# Fitting a helical minibinder to an Mpv17-like protein

A mostly hydrophobic surface poses a problem of specificity: greasy side chains can meet in many arrangements, and a binder has to settle into one. The site studied here, on an Mpv17-like protein from Sternorrhyncha, consisted largely of aliphatic residues on helices, with a few polar and charged groups among them.

Target sequence: MWSKIFKASNHGLVRGVAIYSVTWPVSSLIQQALQPSGNKNIDLQRAAKFSVYGGLYVAPTLYAWMRFASYVWPSMTITSHITKAVVEQFSYGPFAMASFFFFMTLLDGGTIEDAKTEVQEKFVSTWKIAVMVWPVLQTINYCVIPSKNRLIFVSLAGFVWTTFLAYKKYEKNKSIQIADKKTDL

The starting binder had 66 residues and faced the site with two helices.

Starting sequence: LVEKLIGFVFYQAEVVAKAQEQFEEAKAAADEPLSDDEEDELYFNYMLQADLKVAGRLIDIIKEAQ

Structure prediction before any mutation:
Amino acid sequence: MWSKIFKASNHGLVRGVAIYSVTWPVSSLIQQALQPSGNKNIDLQRAAKFSVYGGLYVAPTLYAWMRFASYVWPSMTITSHITKAVVEQFSYGPFAMASFFFFMTLLDGGTIEDAKTEVQEKFVSTWKIAVMVWPVLQTINYCVIPSKNRLIFVSLAGFVWTTFLAYKKYEKNKSIQIADKKTDL
Amino acid sequence: LVEKLIGFVFYQAEVVAKAQEQFEEAKAAADEPLSDDEEDELYFNYMLQADLKVAGRLIDIIKEAQ
Repeated sequence: MWSKIFKASNHGLVRGVAIYSVTWPVSSLIQQALQPSGNKNIDLQRAAKFSVYGGLYVAPTLYAWMRFASYVWPSMTITSHITKAVVEQFSYGPFAMASFFFFMTLLDGGTIEDAKTEVQEKFVSTWKIAVMVWPVLQTINYCVIPSKNRLIFVSLAGFVWTTFLAYKKYEKNKSIQIADKKTDL
Repeated sequence: LVEKLIGFVFYQAEVVAKAQEQFEEAKAAADEPLSDDEEDELYFNYMLQADLKVAGRLIDIIKEAQ
């Protein structure tokens, strides 16, 4: 019943914060471990930034989006579920990706100009992948995965996605790479 | 380190799945059907304990890596 979802709203937020505060730094640590660095030291400050961002920004904003979508489309019909999913891919999805590149750059000590550049360099390529990946994952989730295992499936998919986001964030920008080559000349 | 972090992902999935199973068992063992508020509180208690256990494992992995 939808009343159960609304009555549970504070518990859902608390669990979302707890879950994302843990899973986001794990994705950062995996990304760091997979990068060739020649140094085995891990950057715990970066992992902590992922924890803060995931727990304090992503979890609340995703929770608010989910509550908003359930308020606007409260019916339990297939059409309502499809409508929420479609609108999400063209609303919250782009917002979350642009926000990730922007605010993570600010957390790394960058300026507002640095954050704008990061979004300009990385948003479109990342969003194109998300648009292709997430419809396929959701089709598998609803058509193939037994309902009791759907939470686990989405959690694993989310983990892989967040690790990919970490990779995209710390991939060198093309403009920086071009400047580095000119400097070497 | 990557092996431990990949193991962590599967550990989280296992702990969460176990907690959900334990919640369903506790719900089914109730003498009367739980109200929506009682069910939500029971679910939250089981699942939050799982979340904290998973967080503890991450801390252990980080300490072992230092």

Each trial altered the working design, meaning the best one so far. All structures and effects described here came from a structural model, so they are plausible predictions that have not been checked by experiment.

## Trial 1: F8L

F8L left predicted binding about the same. In the binder's first helix, Phe8 had rested against target Val22 and Val26, whereas leucine only grazed Val26. A smaller hydrophobic residue seemed tolerable but offered no advantage, so Phe8 stayed.

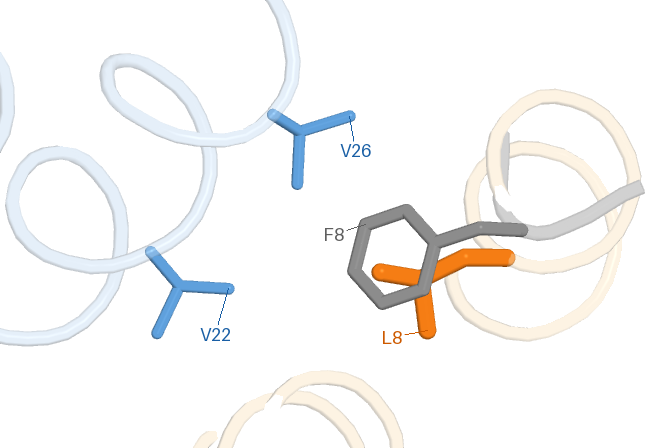
F8L beside target Val22 and Val26, with the old side chain in gray, the new one in orange and target residues in blue. Only one of the repeated predictions is pictured each time, with dashes for its possible hydrogen bonds; the text follows the consensus of the predictions, so the two can differ.

## Trial 2: L58V

With L58V, predicted binding was much weaker. Leu58, in the binder's second helix, had also contacted target Val22 and Val26, and the variant could not be placed reliably. Valine is shorter and less suited to helices, so either lost reach or a less stable helix may have been responsible.

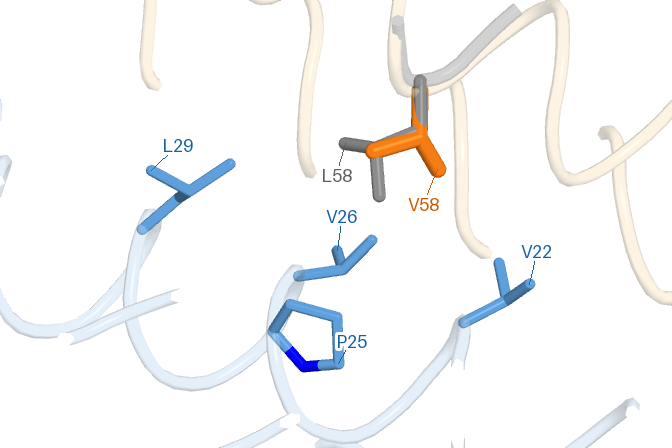
L58V with target Val22, Pro25, Val26 and Leu29.

## Trial 3: F8R

The change F8R was expected to hurt badly. It put a charge where the binder's ring had met target Val22 and Val26, and no dependable bound arrangement emerged. Since leucine had been tolerated, the likely problem was burying a charge against valines, more than losing the ring.

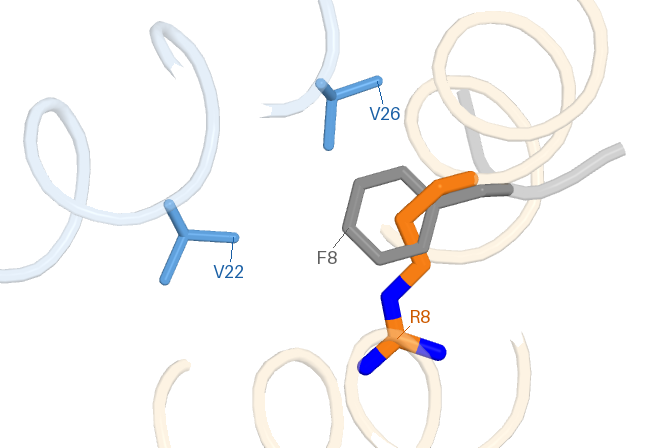
F8R laid onto the earlier design's pose, near target Val22 and Val26.

## Trial 4: Q20Y

Q20Y made little difference to predicted binding. Gln20, in the binder's first helix, had brushed target Leu151, and tyrosine found no lasting partner. A salt bridge appeared elsewhere, between binder Glu41 and target Lys7, but with no net benefit the change was dropped.

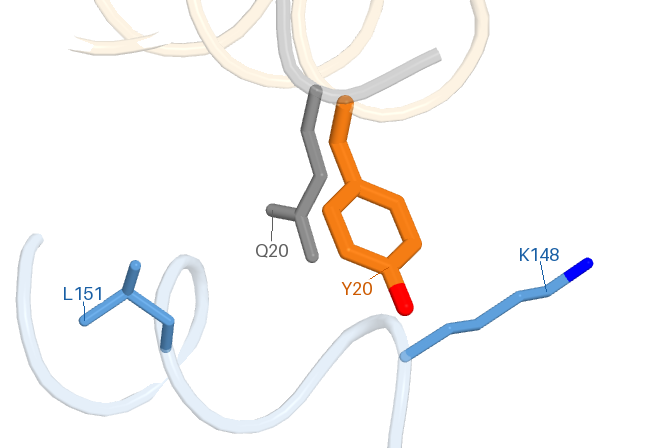
Q20Y with target Lys148 and Leu151.

## Trial 5: D40Y, M47D and I62M

Together, D40Y, M47D and I62M brought a large predicted loss. Along the binder's second helix, Asp40 had hydrogen-bonded to target His11, Met47 had lain against target Arg15, and Ile62 had met target Leu29 and Leu44. The variant lacked a trustworthy placement, and no single change could be blamed.

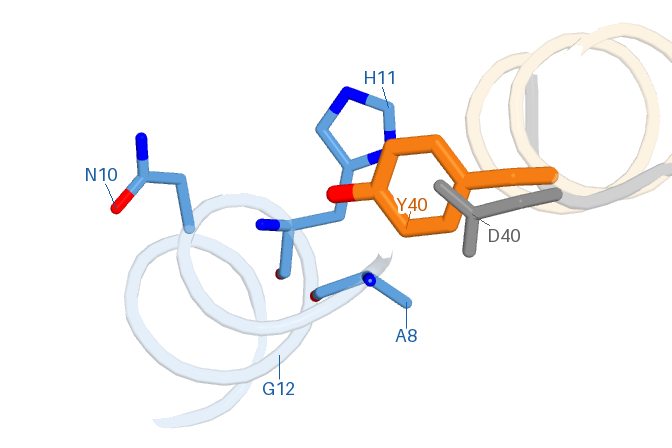
D40Y superimposed on the earlier design's pose, with target Ala8, Asn10, His11 and Gly12.

## Trial 6: D40L, F44L and M47Q

The variant carrying D40L, F44L and M47Q was expected to be a far weaker binder. Leucine could not reproduce binder Asp40's side-chain hydrogen bond to target His11. Binder Phe44, which had covered target His11, Val14 and Arg15, became smaller, and Met47 became more polar. Any of these might have mattered, but the new contacts were too uncertain to read.

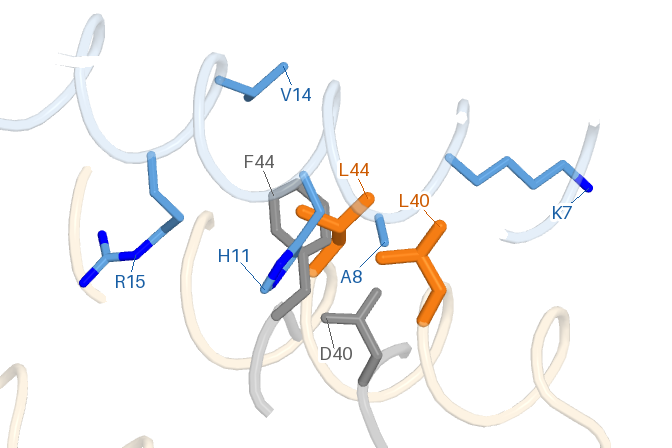
F44L and D40L with target Lys7, Ala8, His11, Val14 and Arg15.

## Trial 7: Q22E, D51F and D60S

Predicted binding fell sharply with Q22E, D51F and D60S. Binder Asp51 had formed a salt bridge with target Arg15 and touched Ile19, while binder Gln22 and Asp60 had no persistent target partners. The variant found no convincing position. Removal of the charge pair was a plausible cause, though it was not tested alone.

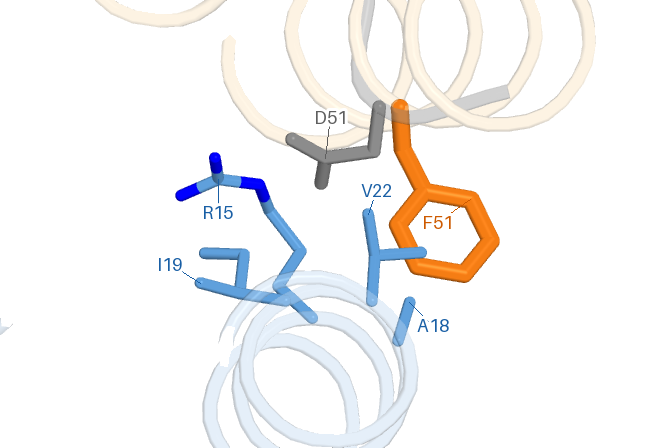
D51F laid onto the earlier design's pose, among target Arg15, Ala18, Ile19 and Val22.

## Trial 8: L5F, Q20G and D51S

Combining L5F, Q20G and D51S gave much weaker predicted binding, and the starting sequence remained the working design. Binder Leu5 had nestled against target Leu29 and Ile30, where a ring might crowd. Glycine can loosen a helix, and serine removed the charge that had paired with target Arg15. Without a reliable complex, these explanations could not be separated.

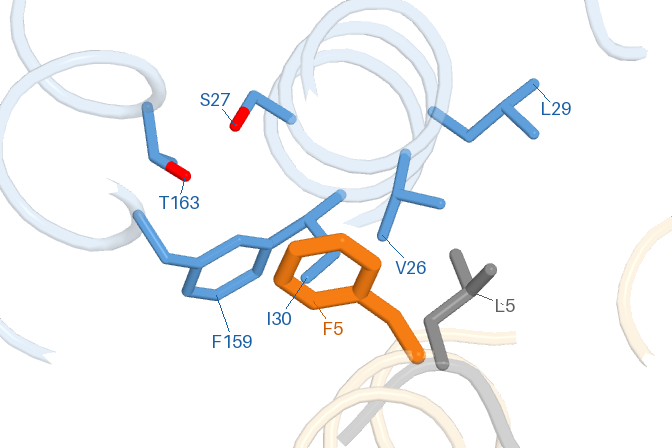
L5F overlaid on the earlier design's pose, with target residues including Val26, Leu29, Ile30 and Phe159.

## Trial 9: Y11W, A13Q and A55K

Y11W, A13Q and A55K produced a large predicted gain, and all three entered the working design. In the binder's second helix, Ala55 had hardly reached target Val22. Lysine lay against that valine and hydrogen-bonded to target Ser21, a pairing that suits a hydrocarbon stem with a polar tip.

In the first helix, position 11 made no sustained target contact before or after. Position 13 exchanged a faint contact with target Ile152 for faint ones with Ile19, Ser155 and Leu156.

The binder also shifted. Its Val2 moved from target Ala33 to Ile30, its Leu5 and Val9 reached target Val26, and its Phe44 left target His11 and Arg15. The gain belonged to the three changes as a group.

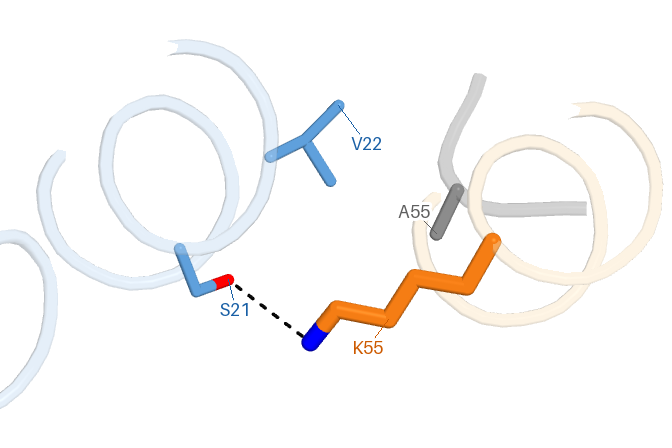
A55K with target Ser21 and Val22.

## Trial 10: Y43H

Y43H was expected to weaken binding greatly. In the working design, Tyr43 on the second helix spanned target His11 and Val14, but histidine retained only His11. Binder Val2 also lost target Ile30 and Leu34, and binder Gln12 lost a hydrogen bond to the backbone of target Ile19. The larger ring may therefore have helped seat the whole binder.

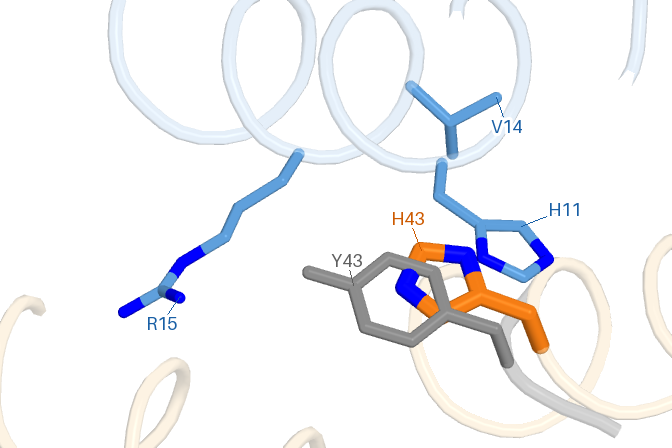
Y43H with target His11, Val14 and Arg15.

## Trial 11: E24D, D36E and K55I

The set E24D, D36E and K55I led to a large predicted loss. Binder Ile55 still met target Val22 but could not hydrogen-bond to Ser21. Binder position 36 lost its contact with target Lys7, while position 24 remained unengaged. The binder shifted, regaining some starting contacts but losing others, including its Gln12 hydrogen bond. The missing lysine tip was one suspect among several.

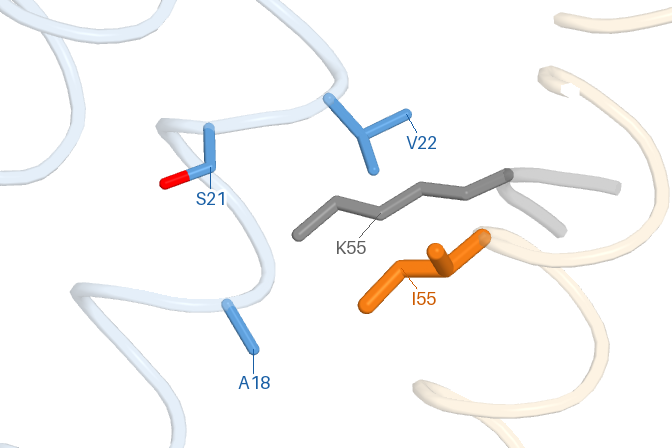
K55I with target Ala18, Ser21 and Val22.

## Trial 12: Q12M

After Q12M, predicted binding was weaker. Gln12, on the binder's first helix, had touched target Val22 and hydrogen-bonded to the Ile19 backbone. Methionine contacted Val22 and Thr23 without that bond, and binder Val9 lost target Val26. The added hydrophobic contact apparently did not repay these losses.

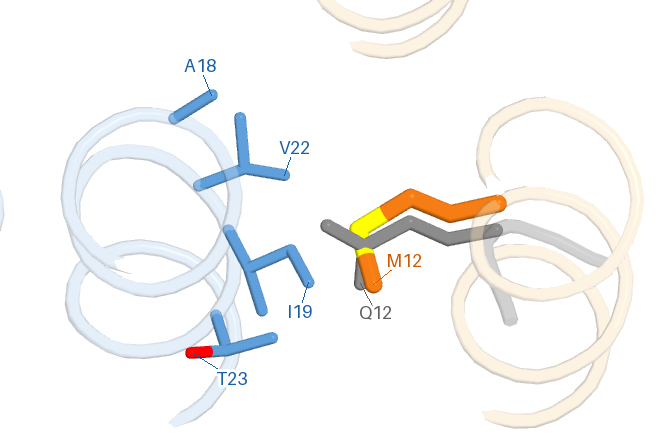
Q12M with target Ala18, Ile19, Val22 and Thr23.

## Trial 13: K55L

K55L alone was expected to hurt severely. Leucine preserved the contact with target Val22 but gave up the hydrogen bond to Ser21. Binder Val2 lost target Ile30, and binder Gln12 lost its backbone partner. This isolated the importance of Lys55 and suggested, in agreement with the alanine and isoleucine variants, that hydrophobic contact was insufficient there.

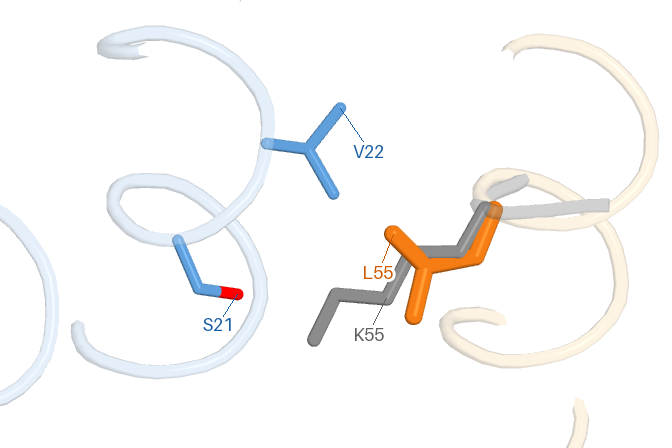
K55L with target Ser21 and Val22.

## Trial 14: Q13F, D51F and I62V

With Q13F, D51F and I62V, the design was expected to be a much weaker binder. Its Phe13 lay against target Ser155 and Leu156, position 51 traded target Ala18 for Val22, and the shorter Val62 scarcely reached target Leu29 and Leu44. Binder Gln20 gained a hydrogen bond to target Arg15, but binder Gln12 and Lys55 both lost theirs. The new rings may have displaced these polar contacts, although thinner packing at position 62 could also have contributed.

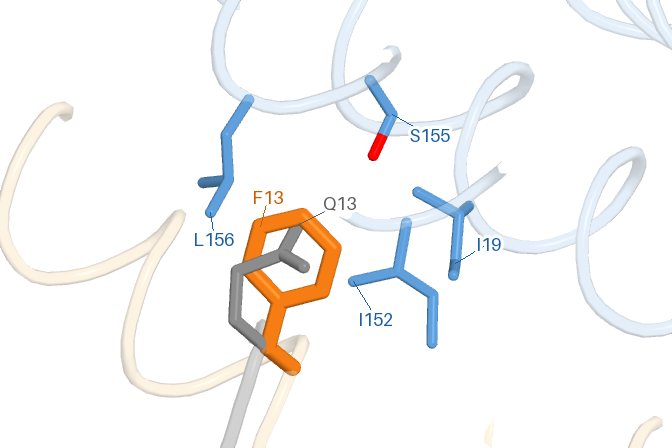
Q13F with target Ile19, Ile152, Ser155 and Leu156.

## Trial 15: Q20E

Q20E made predicted binding stronger and joined the working design. Binder Gln20 had only skimmed target Arg15, whereas glutamate formed a salt bridge with it. Because the two side chains are similar in size, charge was the likely source of the gain. Binder Gln13 also settled against target Leu156. The design improved despite losing its Gln12 hydrogen bond and its Asp36 contact with target Lys7, so neither appeared indispensable.

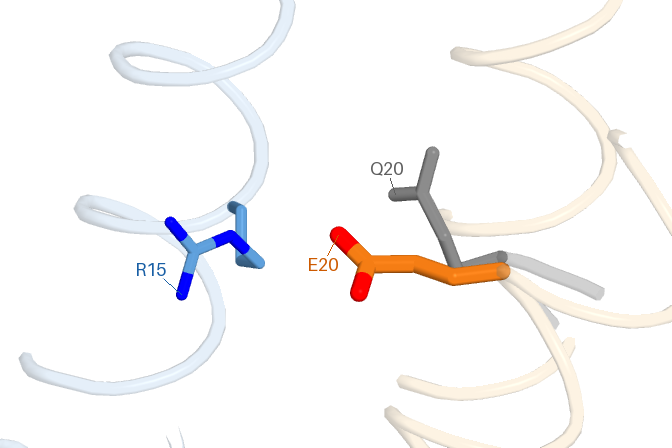
Q20E with target Arg15.

## Trial 16: V16E, E20N and Y43E

V16E, E20N and Y43E together caused a steep predicted loss. Binder Val16 had contacted target Arg15 and Ile19, and binder Tyr43 had covered target His11 and Val14. Both became charged, while asparagine removed the acid that had paired with Arg15. Each change could have been costly, but no credible complex emerged to distinguish them.

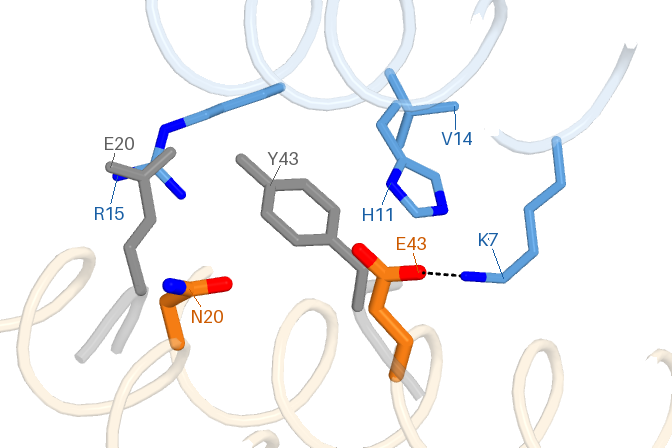
Y43E and E20N with target Lys7, His11, Val14 and Arg15.

## The final design and what the target wanted

The best design came from trial 15 and carried Y11W, A13Q, Q20E and A55K. Its interface was modelled with confidence, and its predicted binding was far stronger than that of the start.

Final sequence: LVEKLIGFVFWQQEVVAKAEEQFEEAKAAADEPLSDDEEDELYFNYMLQADLKVKGRLIDIIKEAQ

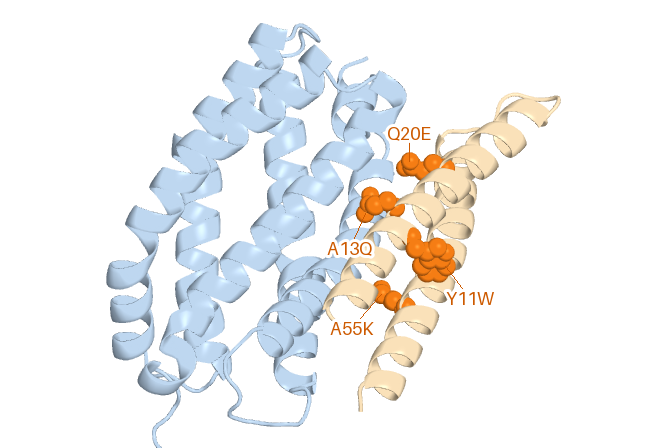
The final complex, with the target in pale blue, the binder in pale orange and side chains that differ from the start as orange spheres.

The predictions favored a hydrophobic face, built from binder Val2, Leu5, Phe8, Val9, Leu58 and Ile62, over the target's aliphatic stretch from Val22 to Leu34. Position 8 accepted leucine but not arginine, and position 58 preferred leucine to valine. At the other end, binder Tyr43 suited target His11 and Val14 much better than histidine did. Binder Val16, Asp40, Phe44, Met47 and Asp51 also lined the site, though they were altered only in groups.

The predictions also favored polar side chains with specific partners: Lys55 reaching across target Val22 to Ser21, and Glu20 pairing with target Arg15. At binder position 12, glutamine was preferred to methionine. They argued against putting charge into the hydrophobic face, shortening Leu58 or Tyr43, and replacing well-placed polar groups with greasy ones simply because the site was mostly hydrophobic.